# Shaping a minibinder against a Lactobacillales protein

Target sequence: MDKYEHGLKIREAVIGKEASQLVSDSLSDIAPILNQKTLLAFDEAESRSILTMQQREMITITTLLTQGDTTGQLRIHIQGALNVGLKRDEIVETFIHCLPYVGFPRVLNAISVAKEIFSKK

Starting binder: SELDKLSVSEPEVEVYLAANEIREENPENDEVQELVTAVVQKYRDLAQGDEAARFKAAKNARLALGVIAADPGKVTPADADRLVRMVQGQ

A model of the two together, with the target as the first chain:
């Protein structure tokens, strides 16, 4: 299996096949190289296998929270955290833990996105 | 291991792919969503050990997901304990 096929399997395992296909479709016409680089990133992270998929998703949602202006990606990766077995209270606690480092507005926005994702089932 | 030759798919990845397929095929079935989530969460707890423990937990998780997938219209909350025990190898 080549690294792009492996990266696609990992992305689908994390964010789901529908969301993964939407990412590909959103990039295939305007920035196909960016989609390829995204797949390589998923392949490389799993191939290194030092962090678990849960740890990687916790880091991902933390960094998205910290950057801000990332609501679309945060939606995808909060669902990704659920997909790889993180519990809702673990996700909420991850965001709460960030409070002394990133401040209330960033955390409150992330909690709002989490509530949206949790209400969709 | 000598078994990780031409295929690079990890047992954990195959569990999540299977789980996600069931969720996506049954988006309005709350009981399926809850049961799949319970299986995946139990699998995560058990997959912390060595390669043999991870492989065994993944095999058992796939069997439990297969029960859900075989008849998603007939699963109930009462199946949760049975499915979790399947993931444990019981």
């Amino acid at each position: 299996m080549d690294k792009y096929e492996h990266g696609l399997k990992i992305r689908e395992a994390v964010i789901g096949k529908e969301a993964s296909q939407l990412v590909s479709d959103s990039l295939s016409d305007i920035a196909p190289i960016l989609n390829q680089k995204t797949l390589l990133a998923f392949d490389e992270a799993e191939s290194r296998s030092i962090l678990t998929m849960q740890q990687r998703e916790m880091i991902t949602i933390t960094t998205l929270l910290t950057q801000g202006d990332t609501t679309g990606q945060l939606r995808i990766h909060i669902q990704g955290a659920l997909n790889v077995g993180l519990k809702r209270d673990e996700i909420v606690e991850t965001f709460i833990h960030c409070l002394p480092y990133v401040g209330f507005p960033r955390v409150l926005n992330a909690i709002s996105v989490a509530k949206e994702i949790f209400s969709k089932k | 291991s000598e078994l990780d030759k031409l295929s690079v798919s990890e047992p954990e990845v195959e569990v999540y792919l299977a789980a996600n397929e069931i969720r996506e095929e049954n988006p309005e079935n709350d009981e399926v969503q809850e049961l799949v989530t319970a299986v995946v969460q139990k699998y995560r707890d058990l997959a912390q050990g060595d390669e043999a423990a991870r492989f065994k937990a993944a095999k058992n998780a796939r069997l439990a997901l297969g029960v859900i997938a075989a008849d998603p219209g007939k699963v109930t909350p009462a199946d949760a304990d049975r499915l979790v025990r399947m993931v444990q190898g019981q």

The target is a carboxymuconolactone decarboxylase-like domain-containing protein from Lactobacillales. The site is mostly helical, running along target residues H6 to E18, E46 to R56 and L82 to K87, with K121 at the chain's end. The 90-residue binder meets it chiefly through helices 2 and 3 and the loop before helix 2.

All structures here are modeled, and every binding outcome is predicted from them rather than measured. Each mutant is built on, and compared with, the best design so far, called the working design.

## The loop and the facing helices

Do E10P, E14R and R44E bring about stronger predicted binding than the starting design's?

No, predicted binding weakens sharply, and the mutant finds no reliable placement. In the starting binder, E10 lies against target E46, E14 forms a salt bridge with target K9, and R44 forms one with target E90. Reversing the charges at 14 and 44 could turn attraction into repulsion, while proline constrains the loop.

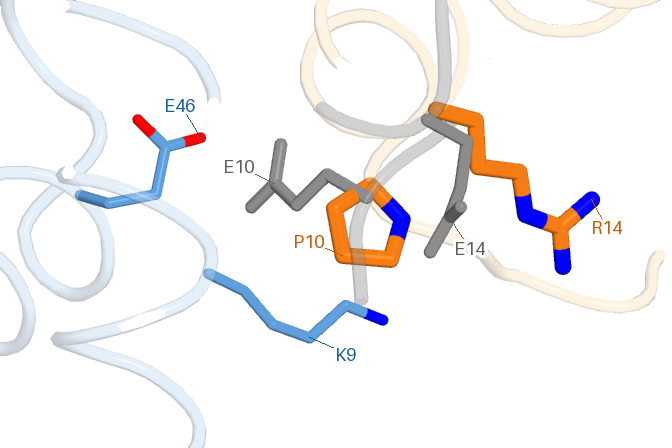
E10P and E14R near target K9 and E46, with old side chains gray, new ones orange and target residues blue. These views use one predicted model apiece and draw its polar contacts as dashes; the text goes by what most predictions agree on, which may be fewer bonds.

Should the V13F, L17M, R44H mutant be considered a downgrade?

Yes, a large predicted downgrade, with no dependable bound structure. Binder V13 normally touches target K9 and I10, and binder L17 rests against target K9, E12 and A13. A phenyl ring or a longer, flexible methionine may fit poorly there, but the R44H edit clouds any attribution.

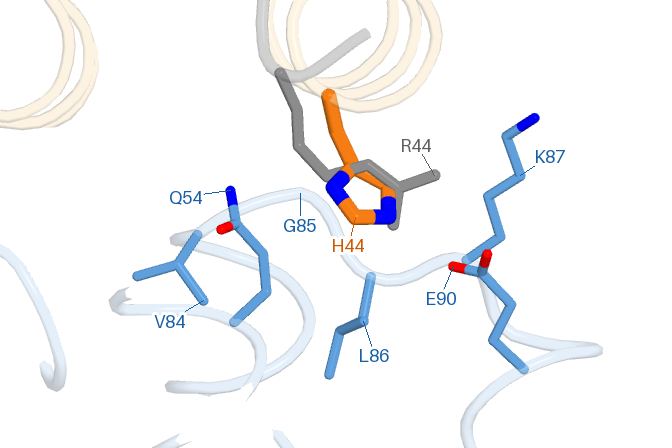
R44H near target Q54, G85 and E90.

Are S9R and D45E predicted to weaken or strengthen binding?

They strengthen it in the model, and this mutant becomes the working design. Neither position touches the target consistently before or after, so direct contacts do not explain the gain.

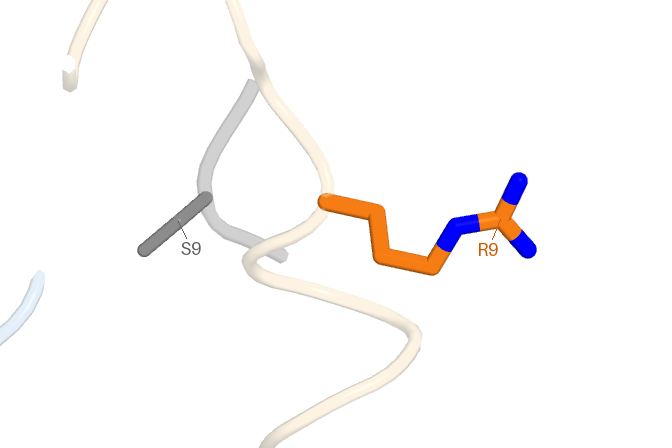
S9R, with no target residue close enough to be drawn.

Would you expect E12K and L17M to loosen the binder's hold?

Yes, the predicted hold loosens greatly, and the binding position becomes uncertain. Binder E12 sits near target E46, so lysine might seem a way to relieve repulsion, but the glutamate also touches target M53 and hydrogen-bonds to target Q54. Losing that bond, or binder L17's fit, may outweigh any relief.

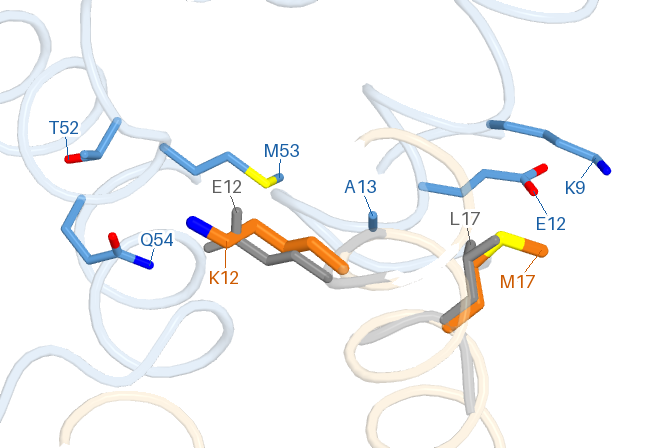
L17M and E12K near target K9, E12, A13, M53 and Q54.

Do V13I, Y16F and E24K reduce how well the modeled binder holds on?

Yes, the predicted hold is much reduced, and no convincing complex forms. Binder Y16 nestles among target A13, M53 and V84, hydrogen-bonding to target Q54 and the V84 backbone. Phenylalanine lacks the hydroxyl for such bonds. The other edits alter binder V13's contact with target I10 and binder E24's bonds to the backbone of target K17 and E18.

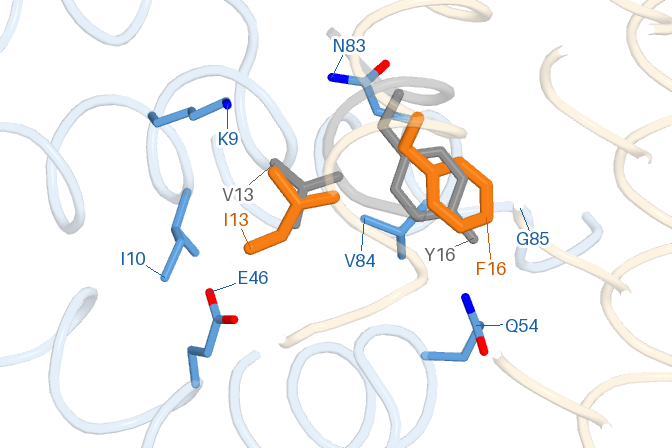
Y16F and V13I near target I10, Q54 and V84.

Do V13L, P27K and Q41W bring about stronger predicted binding?

No, it roughly matches the working design, which stays. Binder L13 reaches target M53 as well as I10, binder K27 gains a salt bridge with target E18, and binder W41 touches target K87 as well as G85. The site appears to tolerate these residues, but added contacts need not add up to a gain.

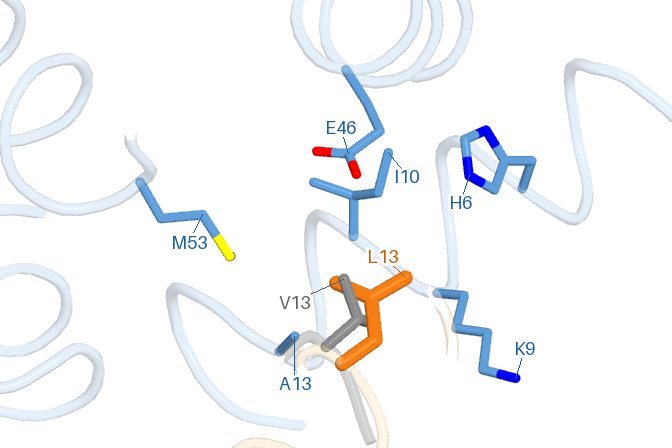
V13L near target I10 and M53.

## The far end of helix 2 and the face of helix 3

Should the E10K, R23K, E28L mutant be considered a downgrade?

Yes, it is predicted to be far worse, and its placement is unresolved. Beforehand, binder E10 only grazes target E46, binder R23 brushes target L82 and N83, and binder E28 makes no lasting contact. Such light contacts do not account for so large a loss.

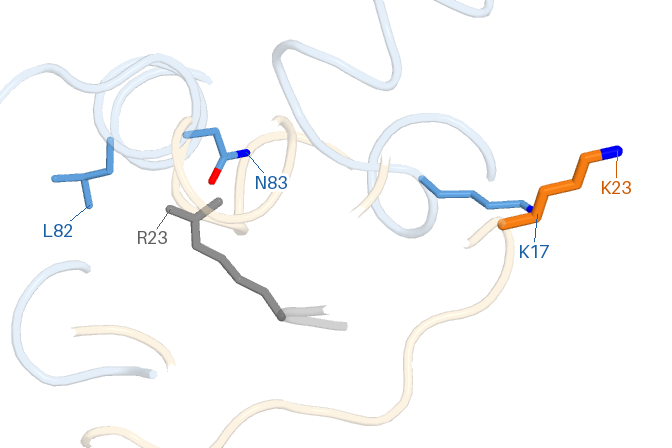
R23K near target K17, L82 and N83.

Are L17Q, V40M and R44Q predicted to weaken or strengthen binding?

They weaken it severely in the model, leaving no trustworthy complex. Glutamine puts a polar amide where binder L17 lies against the helix bearing target A13. Methionine lengthens binder V40, which just skims target N83 to G85, and R44Q removes the charge that pairs with target E90. Any of these could contribute.

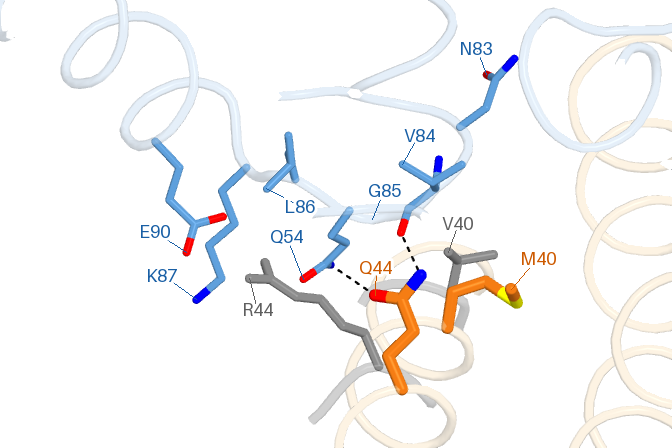
R44Q and V40M near target Q54, V84, G85 and E90.

Would you expect Q33K, K42Q and Y43V to loosen the hold?

No, the predicted hold tightens, and these edits join the working design. Binder position 33 only brushes target K121 before and after, while 42 and 43 make no steady contact. The gains lie in the binder's loop: S7 hydrogen-bonds to target K9, V8 leans on that lysine, and R9 makes a backbone hydrogen bond with target E46. Binder E12 leaves target M53. The edits may act indirectly, by shifting how the binder sits.

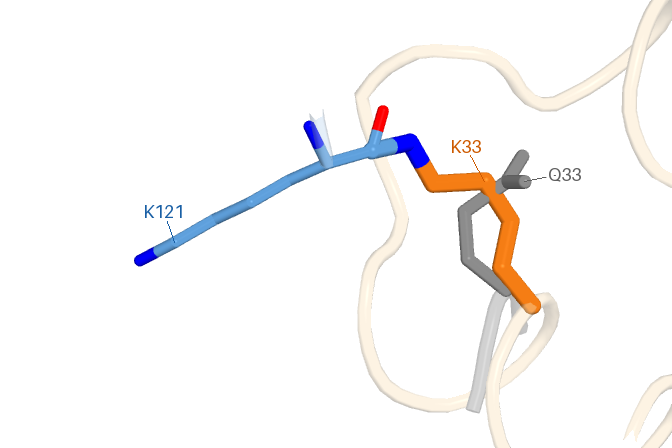
Q33K near target K121.

Do L17F, V40R and E45D reduce how well the modeled binder holds on?

Yes, the predicted hold drops steeply, and the model cannot settle on a position. Phenylalanine may be too bulky for binder L17's place beside target A13, and arginine brings length and charge to binder V40's light contact near target V84. Binder E45 has no steady partner to lose.

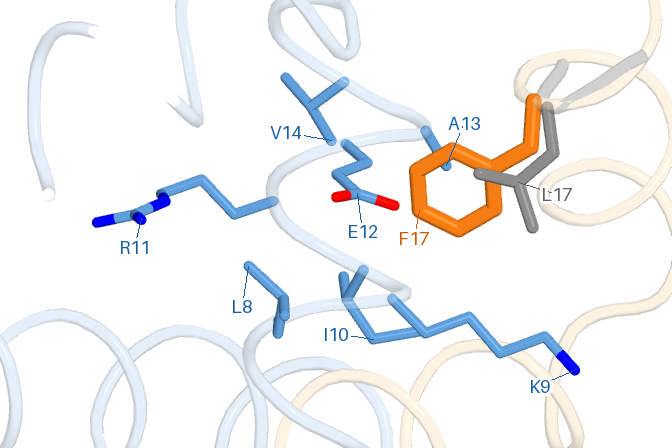
L17F near target K9, E12 and A13.

## The loop and both ends of helix 2

Do E10F, E14R and Q41L bring about stronger predicted binding?

No, predicted binding weakens. In the working design, binder E10 hydrogen-bonds to target S49 and forms a salt bridge with target R56. Phenylalanine keeps the backbone bond and contact with target E46 and S49, but loses those polar side-chain links. Binder R14 lacks the bridge to target K9, which binder S7 and V8 also leave, although L6 arrives. Binder L41 still touches target G85 and K87, so the loop is the likelier source of trouble.

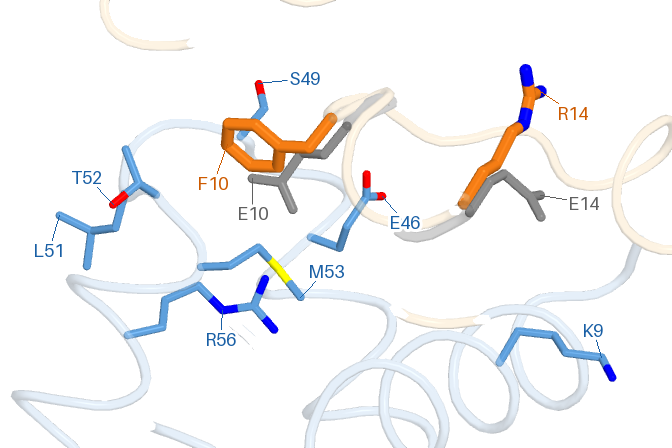
E10F and E14R near target K9, E46, S49 and R56.

Should the R9Y, R23Q mutant be considered a downgrade?

Yes, a steep one by prediction. Binder R9 hydrogen-bonds with target E46 and the S47 backbone and rests on target S49, whereas tyrosine lies against target H6. Binder S7 and V8 lose target K9, and binder E10 loses its bond to target S49, suggesting that the loop is dislodged. Binder Q23 gives up only a faint touch on target N83.

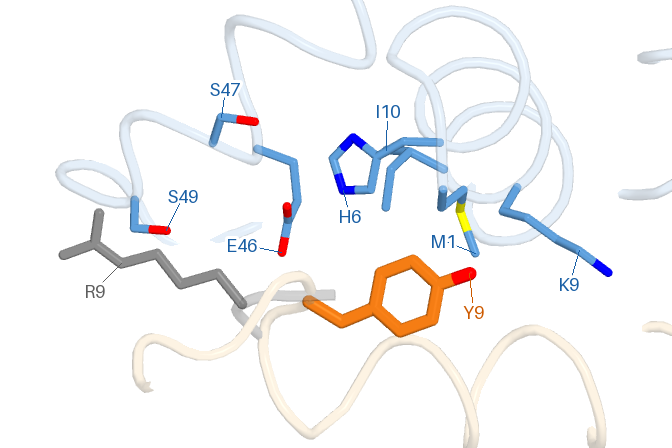
R9Y near target H6, E46, S47 and S49.

Are L17Q and N20D predicted to weaken or strengthen binding?

They weaken it greatly in the model, and no credible placement emerges. Binder N20 hydrogen-bonds to the backbone of target E12 and A13. Its amide can donate to carbonyl oxygens, which charged aspartate cannot. That is a plausible cause, but L17Q again replaces the nonpolar contact next door.

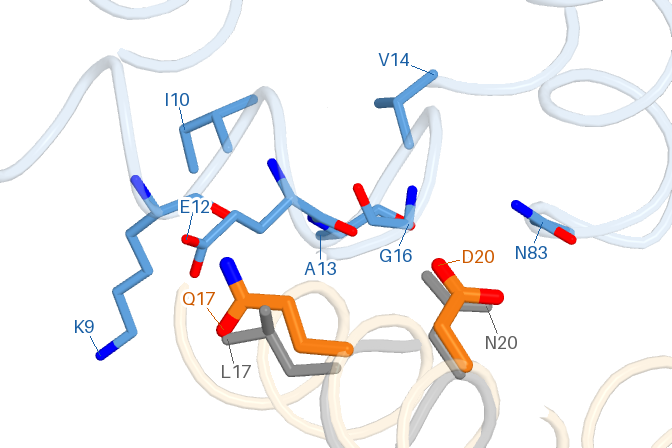
N20D and L17Q near target E12, A13, G16 and N83.

Would you expect R23L, E24Y and D30E to loosen the hold?

Yes, the predicted hold loosens a great deal. Binder Y24 still touches target E18 but loses glutamate's bonds to the backbone of target K17 and E18, which may matter more than relieving like charges. Binder L23 and N20 lose target N83, while binder E30 stays against target K121. A new bond from binder K33 to the backbone of target K120 does not compensate.

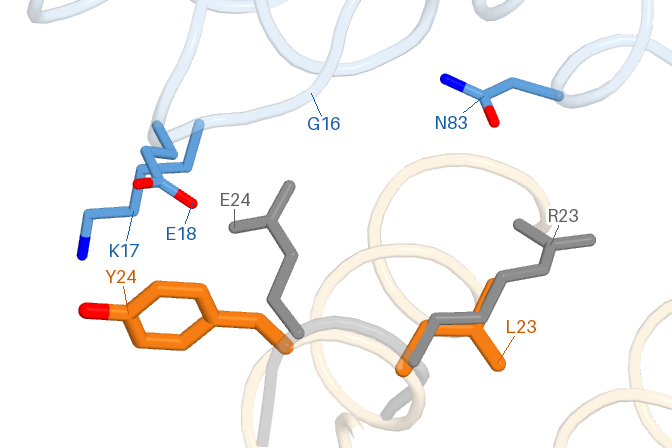
E24Y and R23L near target G16, K17, E18 and N83.

Do R23S, E24Q and K33E reduce how well the modeled binder holds on?

Yes, the predicted hold is greatly reduced, with no well-defined complex. Binder R23 and K33 only graze target N83 and K121, respectively, so E24 has the most contact to lose. Glutamine keeps its shape, but a neutral amide is generally a weaker partner for backbone NH groups than a carboxylate.

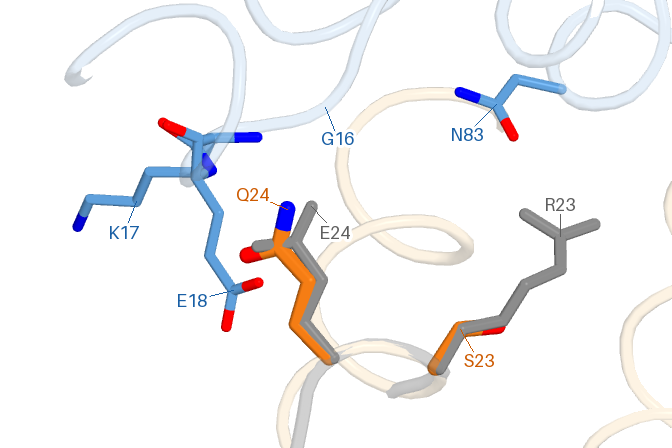
E24Q and R23S near target G16, K17, E18 and N83.

## The central patch and its borders

Do V13K and D30T bring about stronger predicted binding?

No, predicted binding is far weaker. Binder K13 keeps target I10 and gains a salt bridge with target E46, but loses target M53. Binder T30 no longer reaches target K121, though binder E45 pairs with target K87. The loop loses the contacts of binder S7 and V8 with target K9, and R9's backbone bond with target E46. Lysine may be competing with the loop for that glutamate.

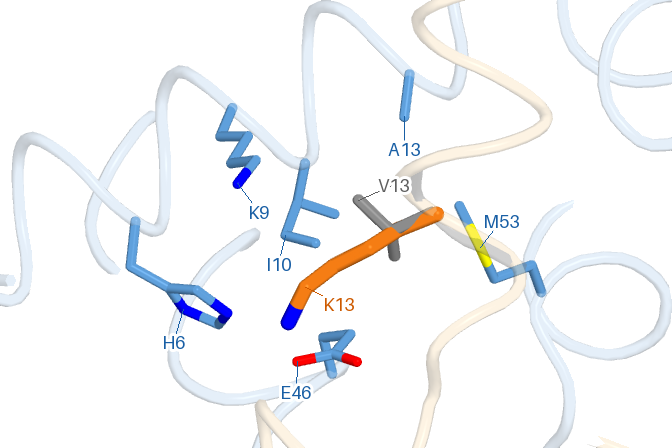
V13K near target I10, E46 and M53.

Should the R9Y, N20Q, V40I mutant be considered a downgrade?

Yes, a major predicted downgrade. Binder Q20 keeps the bond to target A13's backbone but loses the one to target E12, while binder I40 settles against target V84. Binder Y9 hardly reaches target E46, and the loop sheds the same links to target K9 and S49 as in the earlier R9Y mutant. That repetition casts suspicion on the tyrosine.

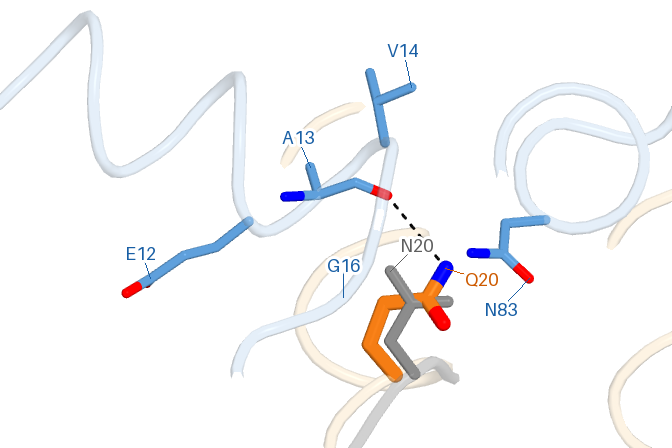
N20Q near target E12, A13, G16 and N83.

Are S7R, E14Q and R44A predicted to weaken or strengthen binding?

They strengthen it in the model, and all are carried into the working design. Binder R7 only skims target H6, and binder positions 7, 8 and 14 all release target K9, which binder L6 now touches. Binder A44 lies against target Q54 and G85, without arginine's bridge to target E90 or bond to the G85 backbone. Binder E45 gains a salt bridge with target K87.

Alanine's small size may let helix 3 sit more comfortably, though no edit can be credited alone. The original bridges at binder positions 14 and 44 are evidently dispensable here, so their loss alone is a doubtful explanation for the earlier declines.

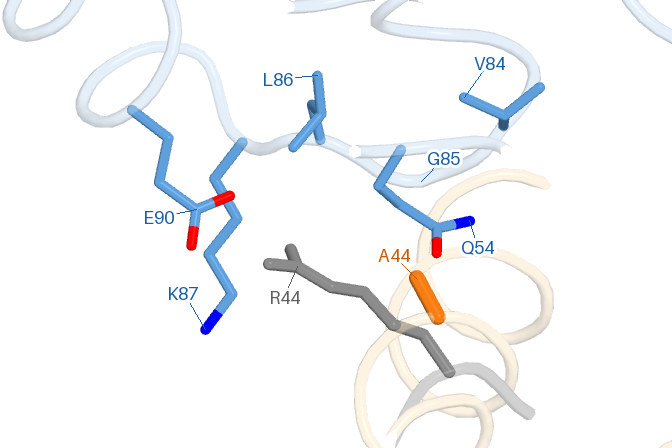
R44A near target Q54, G85, K87 and E90.

Would you expect R9N and L17K to loosen the hold?

Yes, the predicted hold loosens. Binder N9 only brushes target E46, S47 and S49, without arginine's hydrogen bonds, and binder L6 leaves target K9. Binder K17 keeps leucine's neighbors and adds a salt bridge with target E12, while binder V13 gains target K9 and V40 gains target V84. The weakened loop attachment therefore seems the likelier cause.

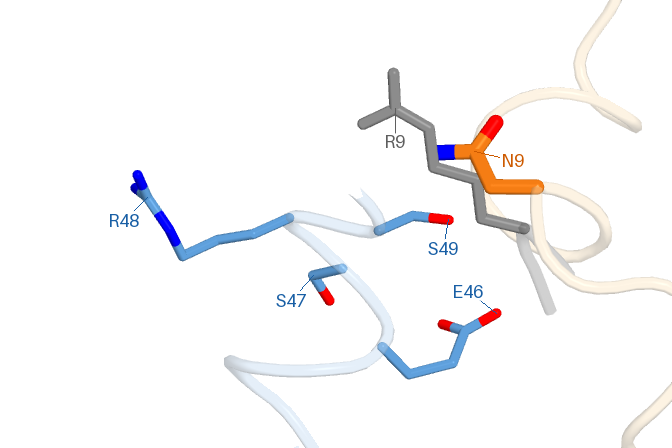
R9N near target E46, S47, R48 and S49.

## What this target wants

The best design carries S7R, S9R, E14Q, Q33K, K42Q, Y43V, R44A and D45E. It has a confidently modeled interface and is predicted to bind far better than the starting binder.

Final sequence: SELDKLRVREPEVQVYLAANEIREENPENDEVKELVTAVVQQVAELAQGDEAARFKAAKNARLALGVIAADPGKVTPADADRLVRMVQGQ

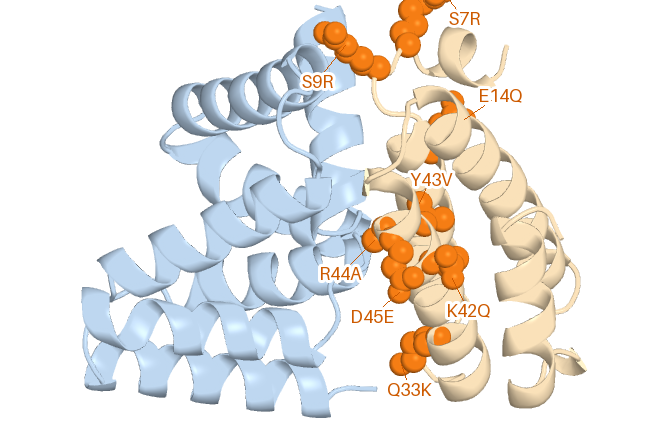
The final complex, with the target pale blue, the binder pale orange and side chains that differ from the start as orange spheres.

Because edits always come in groups, the preferences at single positions are inferences. In the binder's loop, the predictions favor arginine at 9, bonding with target E46 and S47, and glutamate at 10, reaching target S49 and R56.

On helix 2, they favor a modest aliphatic residue at 13, valine or perhaps leucine, against target I10 and M53. They also favor tyrosine at 16, whose ring and hydroxyl suit the patch around target M53, Q54 and V84, and leucine at 17, against target A13. Binder N20 and E24 supply hydrogen bonds to the target's backbone, with E24 favored despite nearby target E18.

On helix 3, the favored arrangement has small residues, V40 and A44, facing target G85, with binder Q41 alongside and binder E45 paired with target K87.

The predictions discourage aromatic residues at binder positions 9, 10, 13 and 17, and replacing the hydrogen-bonding groups at 16, 20 and 24. Replacing binder R23 also accompanies losses, for reasons its slight contact leaves unclear. Above all, they give no reward for a new salt bridge that comes at the cost of the loop's attachment.